Interviewer: An arginine juts out beside a cluster of methionines on our target, a GatB/YqeY domain-containing protein from a Patescibacteria bacterium.

The target reads: MLQTQIKTDMITAMKAREALTVEVLRGLMAAFTNELVATKKLPTDILSDEGVFTVIRREVKKRKDAFEQFTKGNRPELAEKENKERVILEKYLPPTMSQDDIRVIAEAKFKELGFADLPAPELQQAGKKEAGKFMGMLMKELSGKADGADVKAVIDSLFN

The starting minibinder reads: MKKEFMTKEDRKLAEKLMAEIAVEVAVKYIKNPEFSEEEIREFLKAQLAALDFEDEVEEVMEDVKKLAKKL

Modelled complex:
């Protein structure tokens, strides 16, 4: 069970004096307990691995949002801490789709919508108008399996 | 990790973490008046179990209640 492995890793980090890892993993264990209570389970129950992934993805999003806020506020030292925490959390998630795998799906949708038949000037203009909507459709279809930056990179390559 | 098998440094870190947990649980208790003391105790027990300190639940719960009155 992944939740049990995360507890073991936290204890290992405590013994190794890895302070940031301890902070992140203890917070994650607290988030598991909150998730159990929110879904009407006992706080002493154990989440399934899929429940653990749900919690971790939510915690990752918090760090990505905080990174953006600290960057806007010209606090790069705080933004970097959020990134370091995000990396620790992402260790426990399954690998995301490669850009090659994203491209397969993106190209199919690109063709379906008629973009593949456009001459270069018209395609470039369509990219300016439609890329955001296309991004939204792809993120919905890929539903957490792909990193948004990778999807954007694939989309940009299709319209240019 | 059991307290009786810890170094002095490990014990000090564990005590710091338990104090942090007590504050966090006290804040949860204040913000969620619909939770009974027993529901909060079970939440605290789950948090302490992550550190292998579930035996400390009654002592830390007294700290939680004291903190909740002050906060």
């Amino acid at each position: 069970m992944l939740q049990t492995q995360i507890k073991t890793d936290m204890i290992t980090a405590m013994k190794a004096r890895e302070a940031l890892t301890v902070e992140v993993l203890r917070g994650l264990m607290a988030a598991f307990t909150n998730e159990l209570v929110a879904t009407k389970k006992l706080p002493t129950d154990i989440l399934s691995d899929e429940g653990v992934f749900t919690v971790i993805r939510r915690e990752v999003k918090k760090r990505k949002d905080a990174f953006e806020q600290f960057t806007k506020g010209n606090r790069p030292e705080l933004a970097e801490k959020e990134n370091k925490e995000r990396v620790i959390l992402e260790k426990y998630l399954p690998p995301t789709m490669s850009q090659d795998d994203i491209r397969v799906i993106a190209e199919a949708k690109f063709k379906e919508l008629g973009f593949a038949d456009l001459p270069a000037p018209e395609l470039q203009q369509a990219g300016k108008k439609e890329a955001g909507k296309f991004m939204g459709m792809l993120m919905k279809e890929l539903s957490g399996k792909a990193d948004g930056a990778d999807v954007k990179a694939v989309i940009d390559s299709l319209f240019n | 990790m059991k307290k009786e098998f810890m170094t002095k440094e490990d014990r000090k870190l564990a005590e710091k973490l338990m104090a942090e947990i007590a504050v966090e649980v006290a804040v949860k208790y204040i913000k969620n008046p619909e939770f009974s003391e027993e529901e909060i105790r079970e939440f605290l027990k789950a948090q302490l179990a992550a550190l292998d300190f579930e035996d400390e639940v009654e002592e830390v719960m007294e700290d939680v209640k004291k903190l909740a009155k002050k906060l």

Designer: That is target Arg26, which forms salt bridges with binder Glu20 and Glu24. Every structure, gain, loss and tie I describe is a computed estimate.

Interviewer: Binder Met61, in helix 3, has no steady target contact. Does Met61→Tyr enhance binding?

Designer: No, predicted binding is diminished, and the candidate has no reliable pose. The contacts don't explain why.

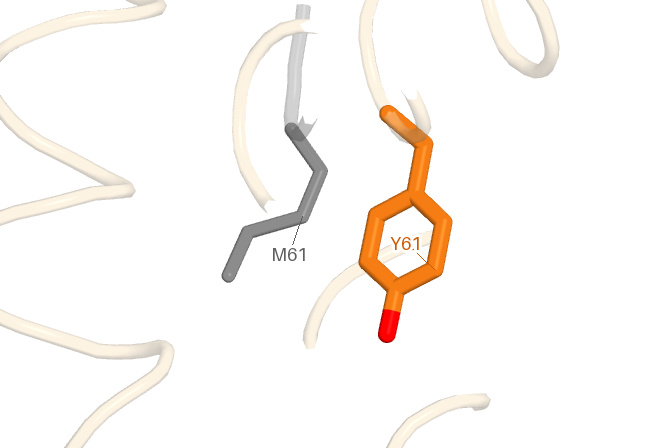
Met61→Tyr, with no target residue near enough to draw; close-ups show old side chains gray, new ones orange and target residues blue. Each close-up shows one of several predicted models, with close polar atoms joined by dashes; some don't hold up in repeat predictions, and the text doesn't count them.

Interviewer: Leu17, in helix 1, rests against target Met14 and Arg26. Does Leu17→Ile make the binder less sticky?

Designer: Yes, less sticky in the model, with no dependable pose. Isoleucine branches nearer the backbone, which may suit this helical position less well.

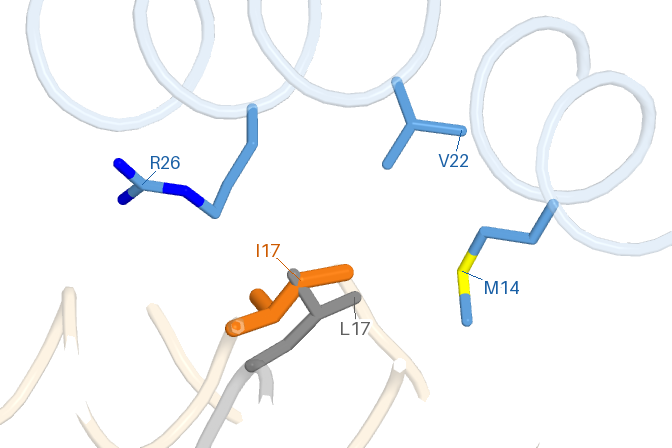
Leu17→Ile beside target Met14, Val22 and Arg26.

Interviewer: Leu51, in helix 2, touches target Met10. Is Leu51→Lys predicted to strengthen or weaken binding?

Designer: Neither; it stays about the same. Lys51 makes no lasting contact and the binder sits differently, so the tie doesn't show that this patch welcomes charge.

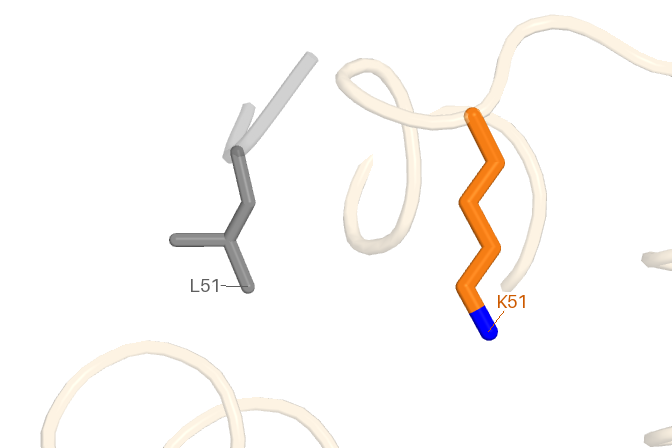
Leu51→Lys, with the old binder laid onto the new pose and no target residue near enough to draw.

Interviewer: Asp52, in a loop, forms a salt bridge with target Lys7. Could Asp52→Glu weaken the interaction?

Designer: Unlikely; it is expected to stay similar. Glu52 merely leans on Lys7. Binder Gln47 gains a hydrogen bond to target Thr33 while binder Met1 leaves target Met14, so the shifts may cancel. We keep the starting design.

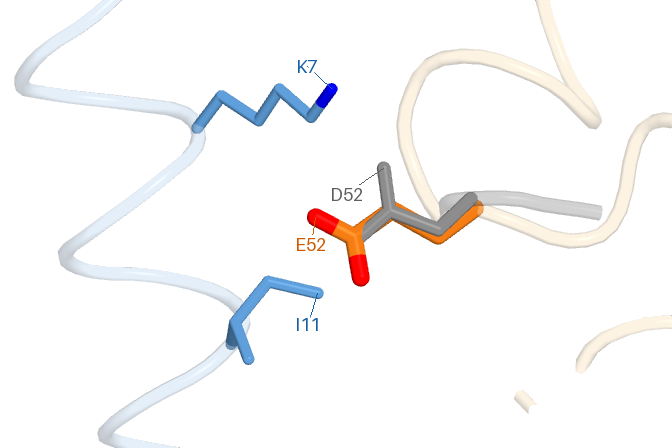
Asp52→Glu near target Lys7 and Ile11.

Interviewer: Next is Leu17→Glu + Glu24→Gly + Phe35→Met + Ala46→Arg. On the target, Leu17 meets Met14 and Arg26, Glu24 pairs with Arg26, Phe35 grazes Val37, and Ala46 sits against Pro43 and Thr44. Keep, gain or lose binding?

Designer: Likely to lose a great deal; no credible pose emerges. Putting charge against a methionine and removing a salt bridge could both hurt, but the changes can't be separated.

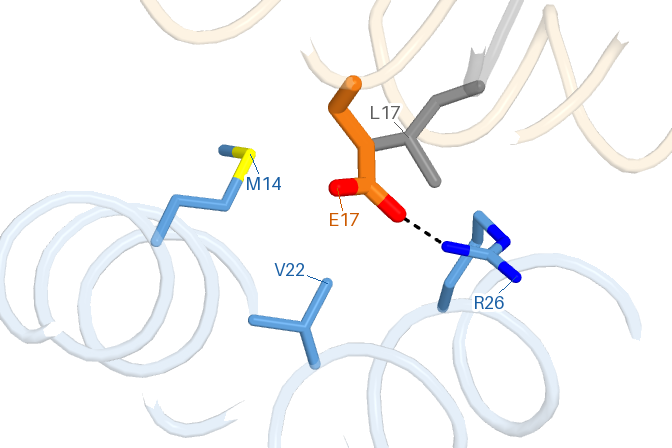
Leu17→Glu beside target Met14, Val22 and Arg26.

Interviewer: Take Lys28→Leu + Phe35→Tyr + Glu39→Met + Glu42→Leu. Lys28 hydrogen-bonds to target Asn34, Phe35 grazes target Val37, Glu39 has no steady partner, and Glu42 brushes target Pro43 and Thr44. Is binding enhanced?

Designer: Yes, greatly enhanced in the prediction, and this becomes the incumbent. Met39 and Leu42, in helix 2, both settle on target Pro43, while Leu28 and Tyr35 only skim the target. Binder Lys45 now meets target Thr44, and Gln47 hydrogen-bonds to target Thr33. Nonpolar side chains plausibly cover the proline ring better than glutamates, though no single change can take the credit.

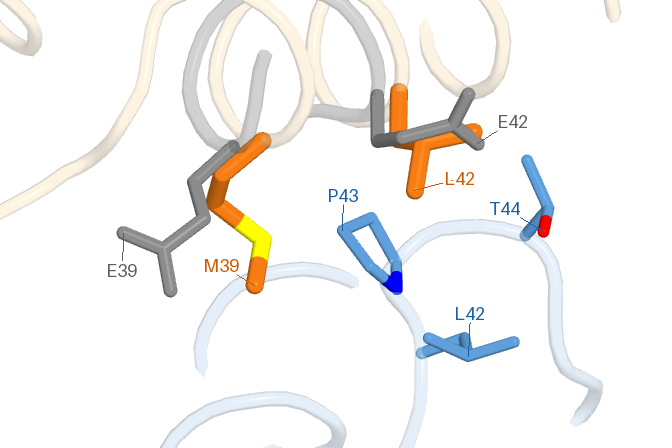
Glu42→Leu and Glu39→Met beside target Leu42, Pro43 and Thr44.

Interviewer: Now Leu17→Ile + Phe43→Leu + Ala49→Gly + Leu51→Phe. In the incumbent, Leu17 touches target Met14 and Val22; Phe43 spans target Thr33, Asn34, Val37 and Pro43; Ala49's backbone hydrogen-bonds to target Lys7; and Leu51 meets target Met10 and Met14. Is the binder less sticky?

Designer: Yes, far less, as modelled. Leu43 retains only Pro43, Ile17 trades Val22 for Arg26, Gly49 keeps the backbone bond, and Phe51 adds Arg26. Binder Ile21 and Ala50 also lose their contacts. Thinner packing may be responsible, but I can't single out a change.

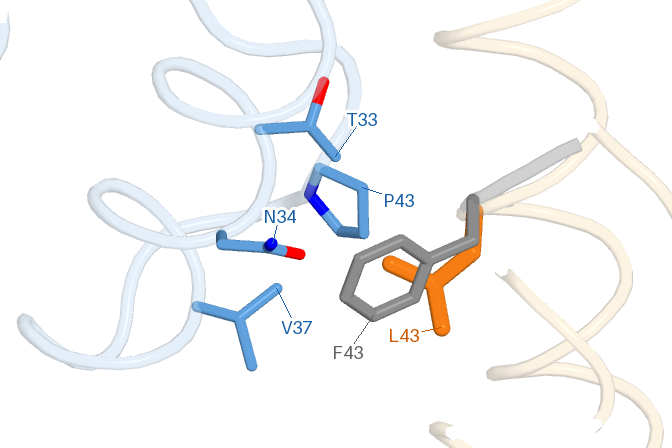
Phe43→Leu near target Thr33, Asn34, Val37 and Pro43.

Interviewer: Consider Leu13→Arg + Tyr35→Val + Phe43→Gly + Gln47→Met. Leu13 lies on target Met14, Tyr35 skims target Val37, Phe43 covers the patch just described, and Gln47 touches target Ala30 and bonds to Thr33. Stronger or weaker?

Designer: Predicted to be much weaker, without a trustworthy pose. Losing the ring, a hydrogen bond and a nonpolar partner for Met14 could all contribute.

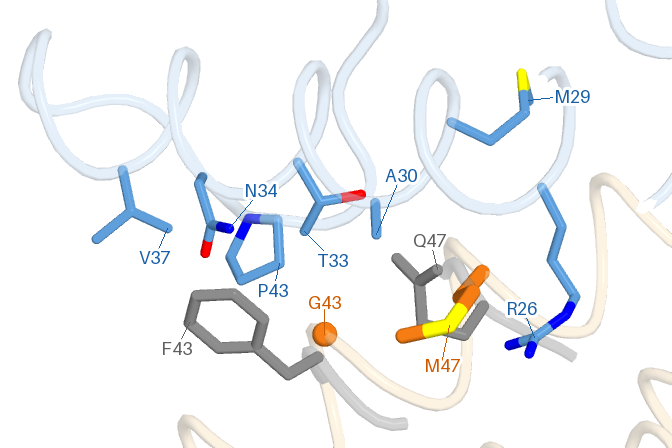
Phe43→Gly and Gln47→Met, laid onto the earlier pose, near target Ala30, Thr33, Val37 and Pro43.

Interviewer: In Glu4→Leu + Leu13→Lys + Glu24→Lys + Lys65→Glu, positions 4 and 65 have no steady partners, Leu13 touches target Met14, and Glu24 pairs with target Arg26. Could this weaken the interaction?

Designer: Yes, it likely weakens it severely, leaving the pose uncertain. Lys24 would face a like charge in Arg26, and Lys13 would bring charge to Met14; either might be costly.

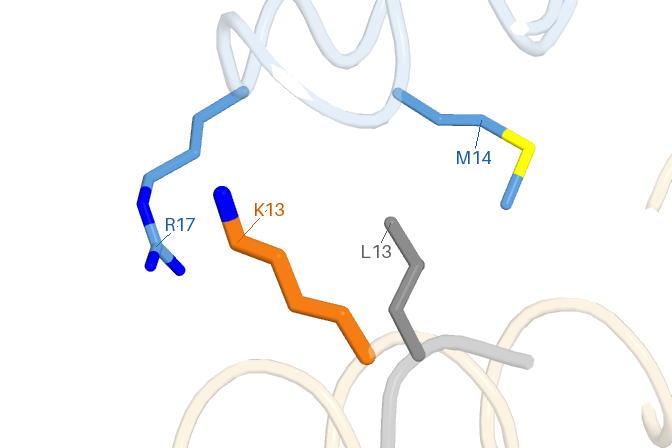
Leu13→Lys near target Met14 and Arg17.

Interviewer: Asp10, in helix 1, forms a salt bridge with target Arg17. Should Asp10→Thr keep, gain or lose binding?

Designer: Likely to keep it, though the incumbent stays. Thr10 only brushes target Met14 and Lys15, and binder Leu17 picks up target Arg26. That salt bridge seems dispensable, perhaps because water competes for it.

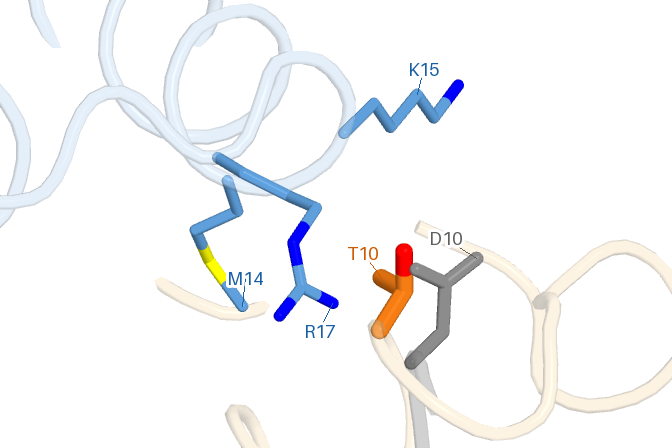
Asp10→Thr near target Met14, Lys15 and Arg17.

Interviewer: Back to Phe43, lying across target Thr33, Asn34, Val37 and Pro43. Does Phe43→Arg enhance binding?

Designer: No, predicted binding is sharply diminished. Arg43 keeps Thr33 and Pro43 and hydrogen-bonds to Asn34, but loses Val37, and binder Leu17 leaves target Val22. A flexible, charged chain is probably a poor substitute for a nonpolar ring here.

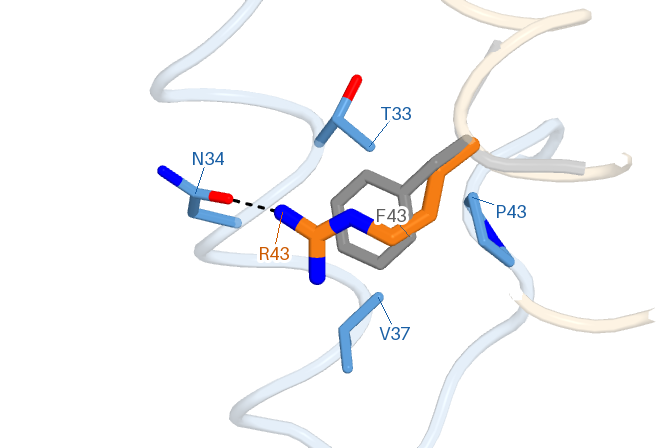
Phe43→Arg among target Thr33, Asn34, Val37 and Pro43.

Interviewer: Glu9, in helix 1, now only grazes target Arg17. With Glu9→Trp, is the binder less sticky?

Designer: Yes, much less in the model. Trp9 also just grazes Arg17, and binder Phe5 gains contact with target Lys15. Removing an acid near an arginine might matter, but the contacts don't explain so large a drop.

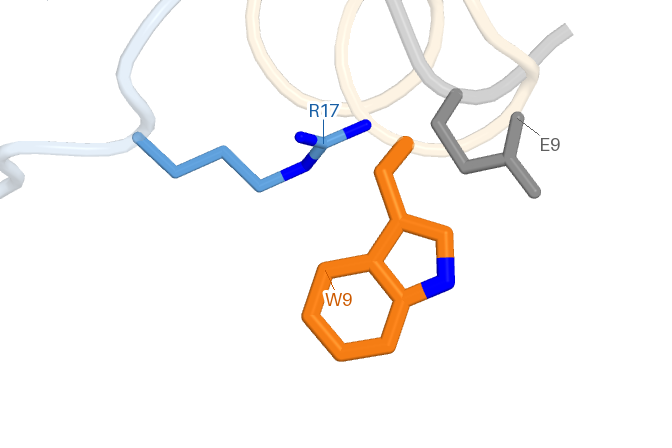
Glu9→Trp near target Arg17.

Interviewer: Then Glu9→Trp + Phe43→Val + Gln47→Asn + Ala50→Lys. On the target, Glu9 skims Arg17, Phe43 covers the Val37 patch, Gln47 meets Ala30 and Thr33, and Ala50 sits against Met29. Stronger or weaker?

Designer: Predicted to be far weaker, with no convincing pose. Trp9 is already costly alone; shortening residues 43 and 47, or crowding Met29 with lysine, may add to that.

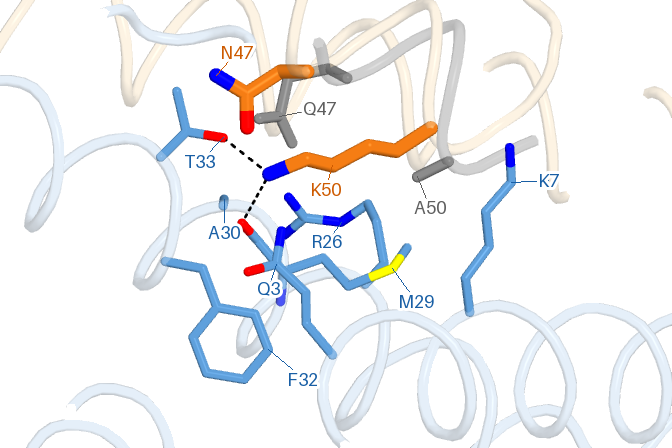
Ala50→Lys and Gln47→Asn near target Arg26, Met29, Ala30 and Thr33.

Interviewer: Leu51 rests on target Met10 and Met14. Could Leu51→Phe, by itself, weaken the interaction?

Designer: Unlikely; it is predicted to strengthen it, and this is our new incumbent. Phe51 touches the same methionines, whose pliable, sulfur-bearing chains probably fit well against a broader aromatic face. Its companions evidently masked that benefit in the earlier combination.

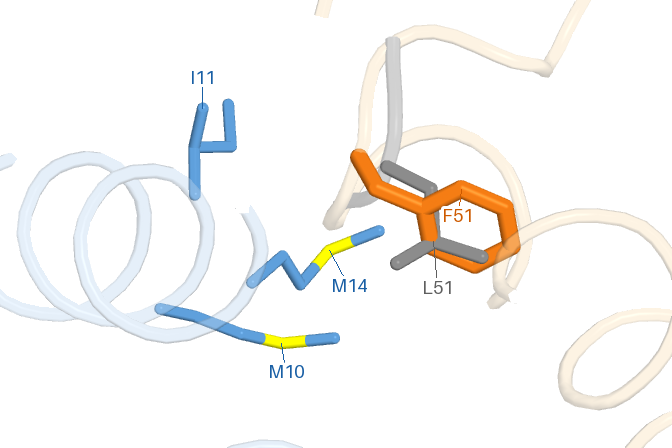
Leu51→Phe against target Met10, Ile11 and Met14.

Interviewer: Ala49, in helix 2, hydrogen-bonds through its backbone to target Lys7. Should Ala49→Asp keep, gain or lose binding?

Designer: Likely to lose a lot. Asp49 keeps that bond and adds a salt bridge to Lys7, while binder Phe51 reaches target Arg26 and Leu17 leaves target Val22. Aspartate's poor helix propensity, or repulsion from binder Asp52, may outweigh the new pairing.

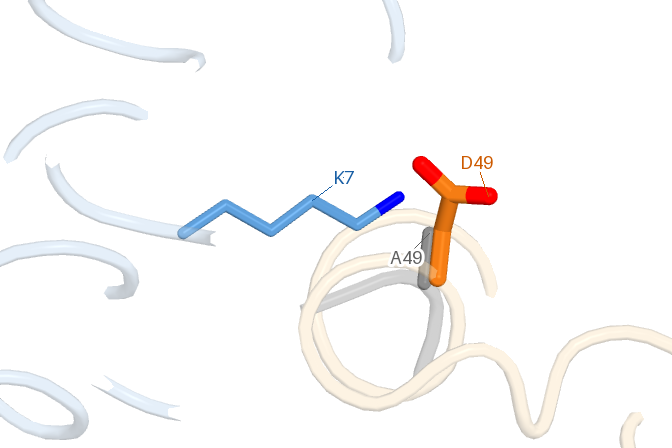
Ala49→Asp beside target Lys7.

Interviewer: Try Asp10→Glu + Leu13→Glu + Leu42→Asn + Asp63→Val. Asp10 pairs with target Arg17, Leu13 touches target Met14, Leu42 covers target Pro43, and Asp63 has no steady partner. Is binding enhanced?

Designer: No, it is heavily diminished in the prediction, and no firm pose appears. Turning both leucines polar plausibly undermines their packing, though neither change is isolated.

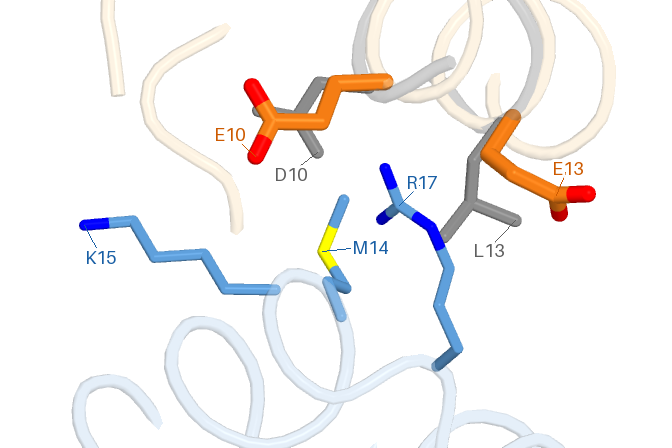
Asp10→Glu and Leu13→Glu, laid onto the earlier pose, near target Met14, Lys15 and Arg17.

Interviewer: Phe43 currently touches target Thr33, Val37 and Pro43. Does Phe43→Tyr make the binder less sticky?

Designer: Yes, less sticky, as computed. Like arginine, tyrosine gains a hydrogen bond to target Asn34 and loses Val37, which binder Met39 now touches. The hydroxyl may draw the ring away from its nonpolar seat.

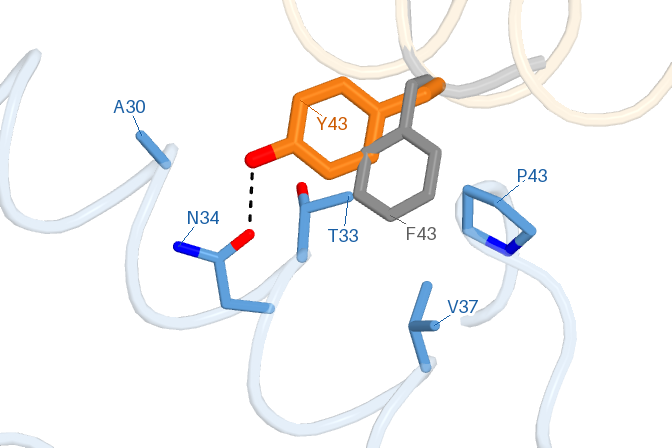
Phe43→Tyr among target Ala30, Thr33, Asn34, Val37 and Pro43.

Interviewer: What about Leu17→Trp + Glu24→Trp + Lys45→Leu + Gln47→Trp? On the target, Leu17 meets Met14 and Val22, Glu24 pairs with Arg26, Lys45 touches Thr44, and Gln47 meets Ala30 and Thr33. Stronger or weaker?

Designer: Predicted to be far weaker, with no reliable pose. The tryptophans may overcrowd the interface while removing a salt bridge and a hydrogen bond.

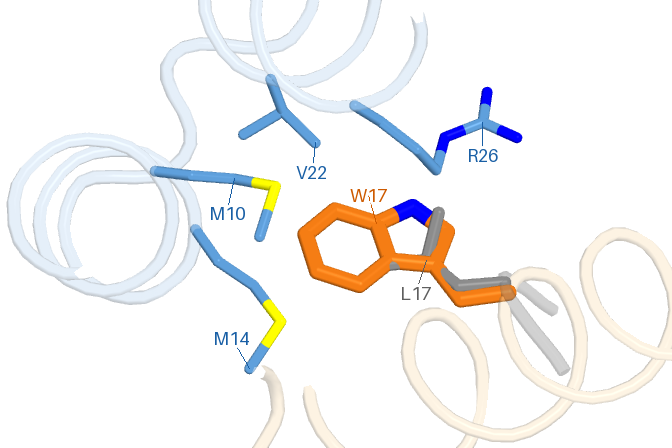
Leu17→Trp near target Met10, Met14, Val22 and Arg26.

Interviewer: Which design comes out best overall?

Designer: The one carrying Lys28→Leu + Phe35→Tyr + Glu39→Met + Glu42→Leu + Leu51→Phe. Its predicted binding is far better than the start's, and its modelled interface is confident.

It reads: MKKEFMTKEDRKLAEKLMAEIAVEVAVLYIKNPEYSEEMIRLFLKAQLAAFDFEDEVEEVMEDVKKLAKKL

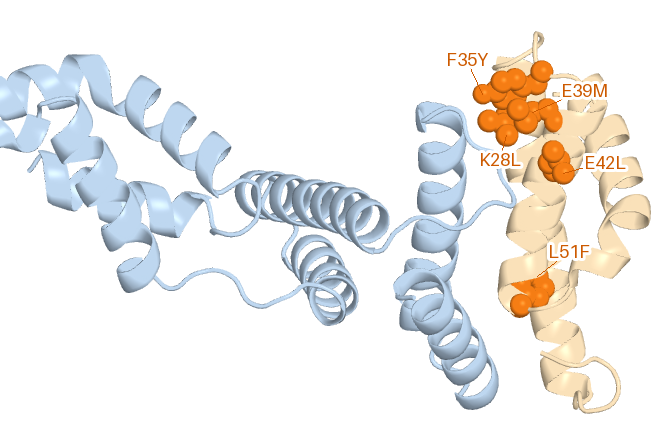
The final complex, target pale blue and binder pale orange, with side chains that differ from the start as orange spheres.

Interviewer: So what does this target want from a binder?

Designer: The predictions favor nonpolar cover on two patches. Around target Met10 and Met14, that means binder Phe51 with leucines at 13 and 17. Around target Val37 and Pro43, it means binder Phe43, supported by Met39 and Leu42, whose benefit is seen only within a group of changes.

The best design also keeps binder Glu20 and Glu24 facing target Arg26, Gln47 bonded to target Thr33, and small alanines at 46, 49 and 50, though most of these are never varied alone. The salt bridges from binder Asp10 and Asp52 look negotiable.

The predictions argue against isoleucine at 17, tryptophan at 9 and aspartate at 49, and, less directly, against charge facing target Met14. Above all, they disfavor trading binder Phe43's packing for an extra hydrogen bond.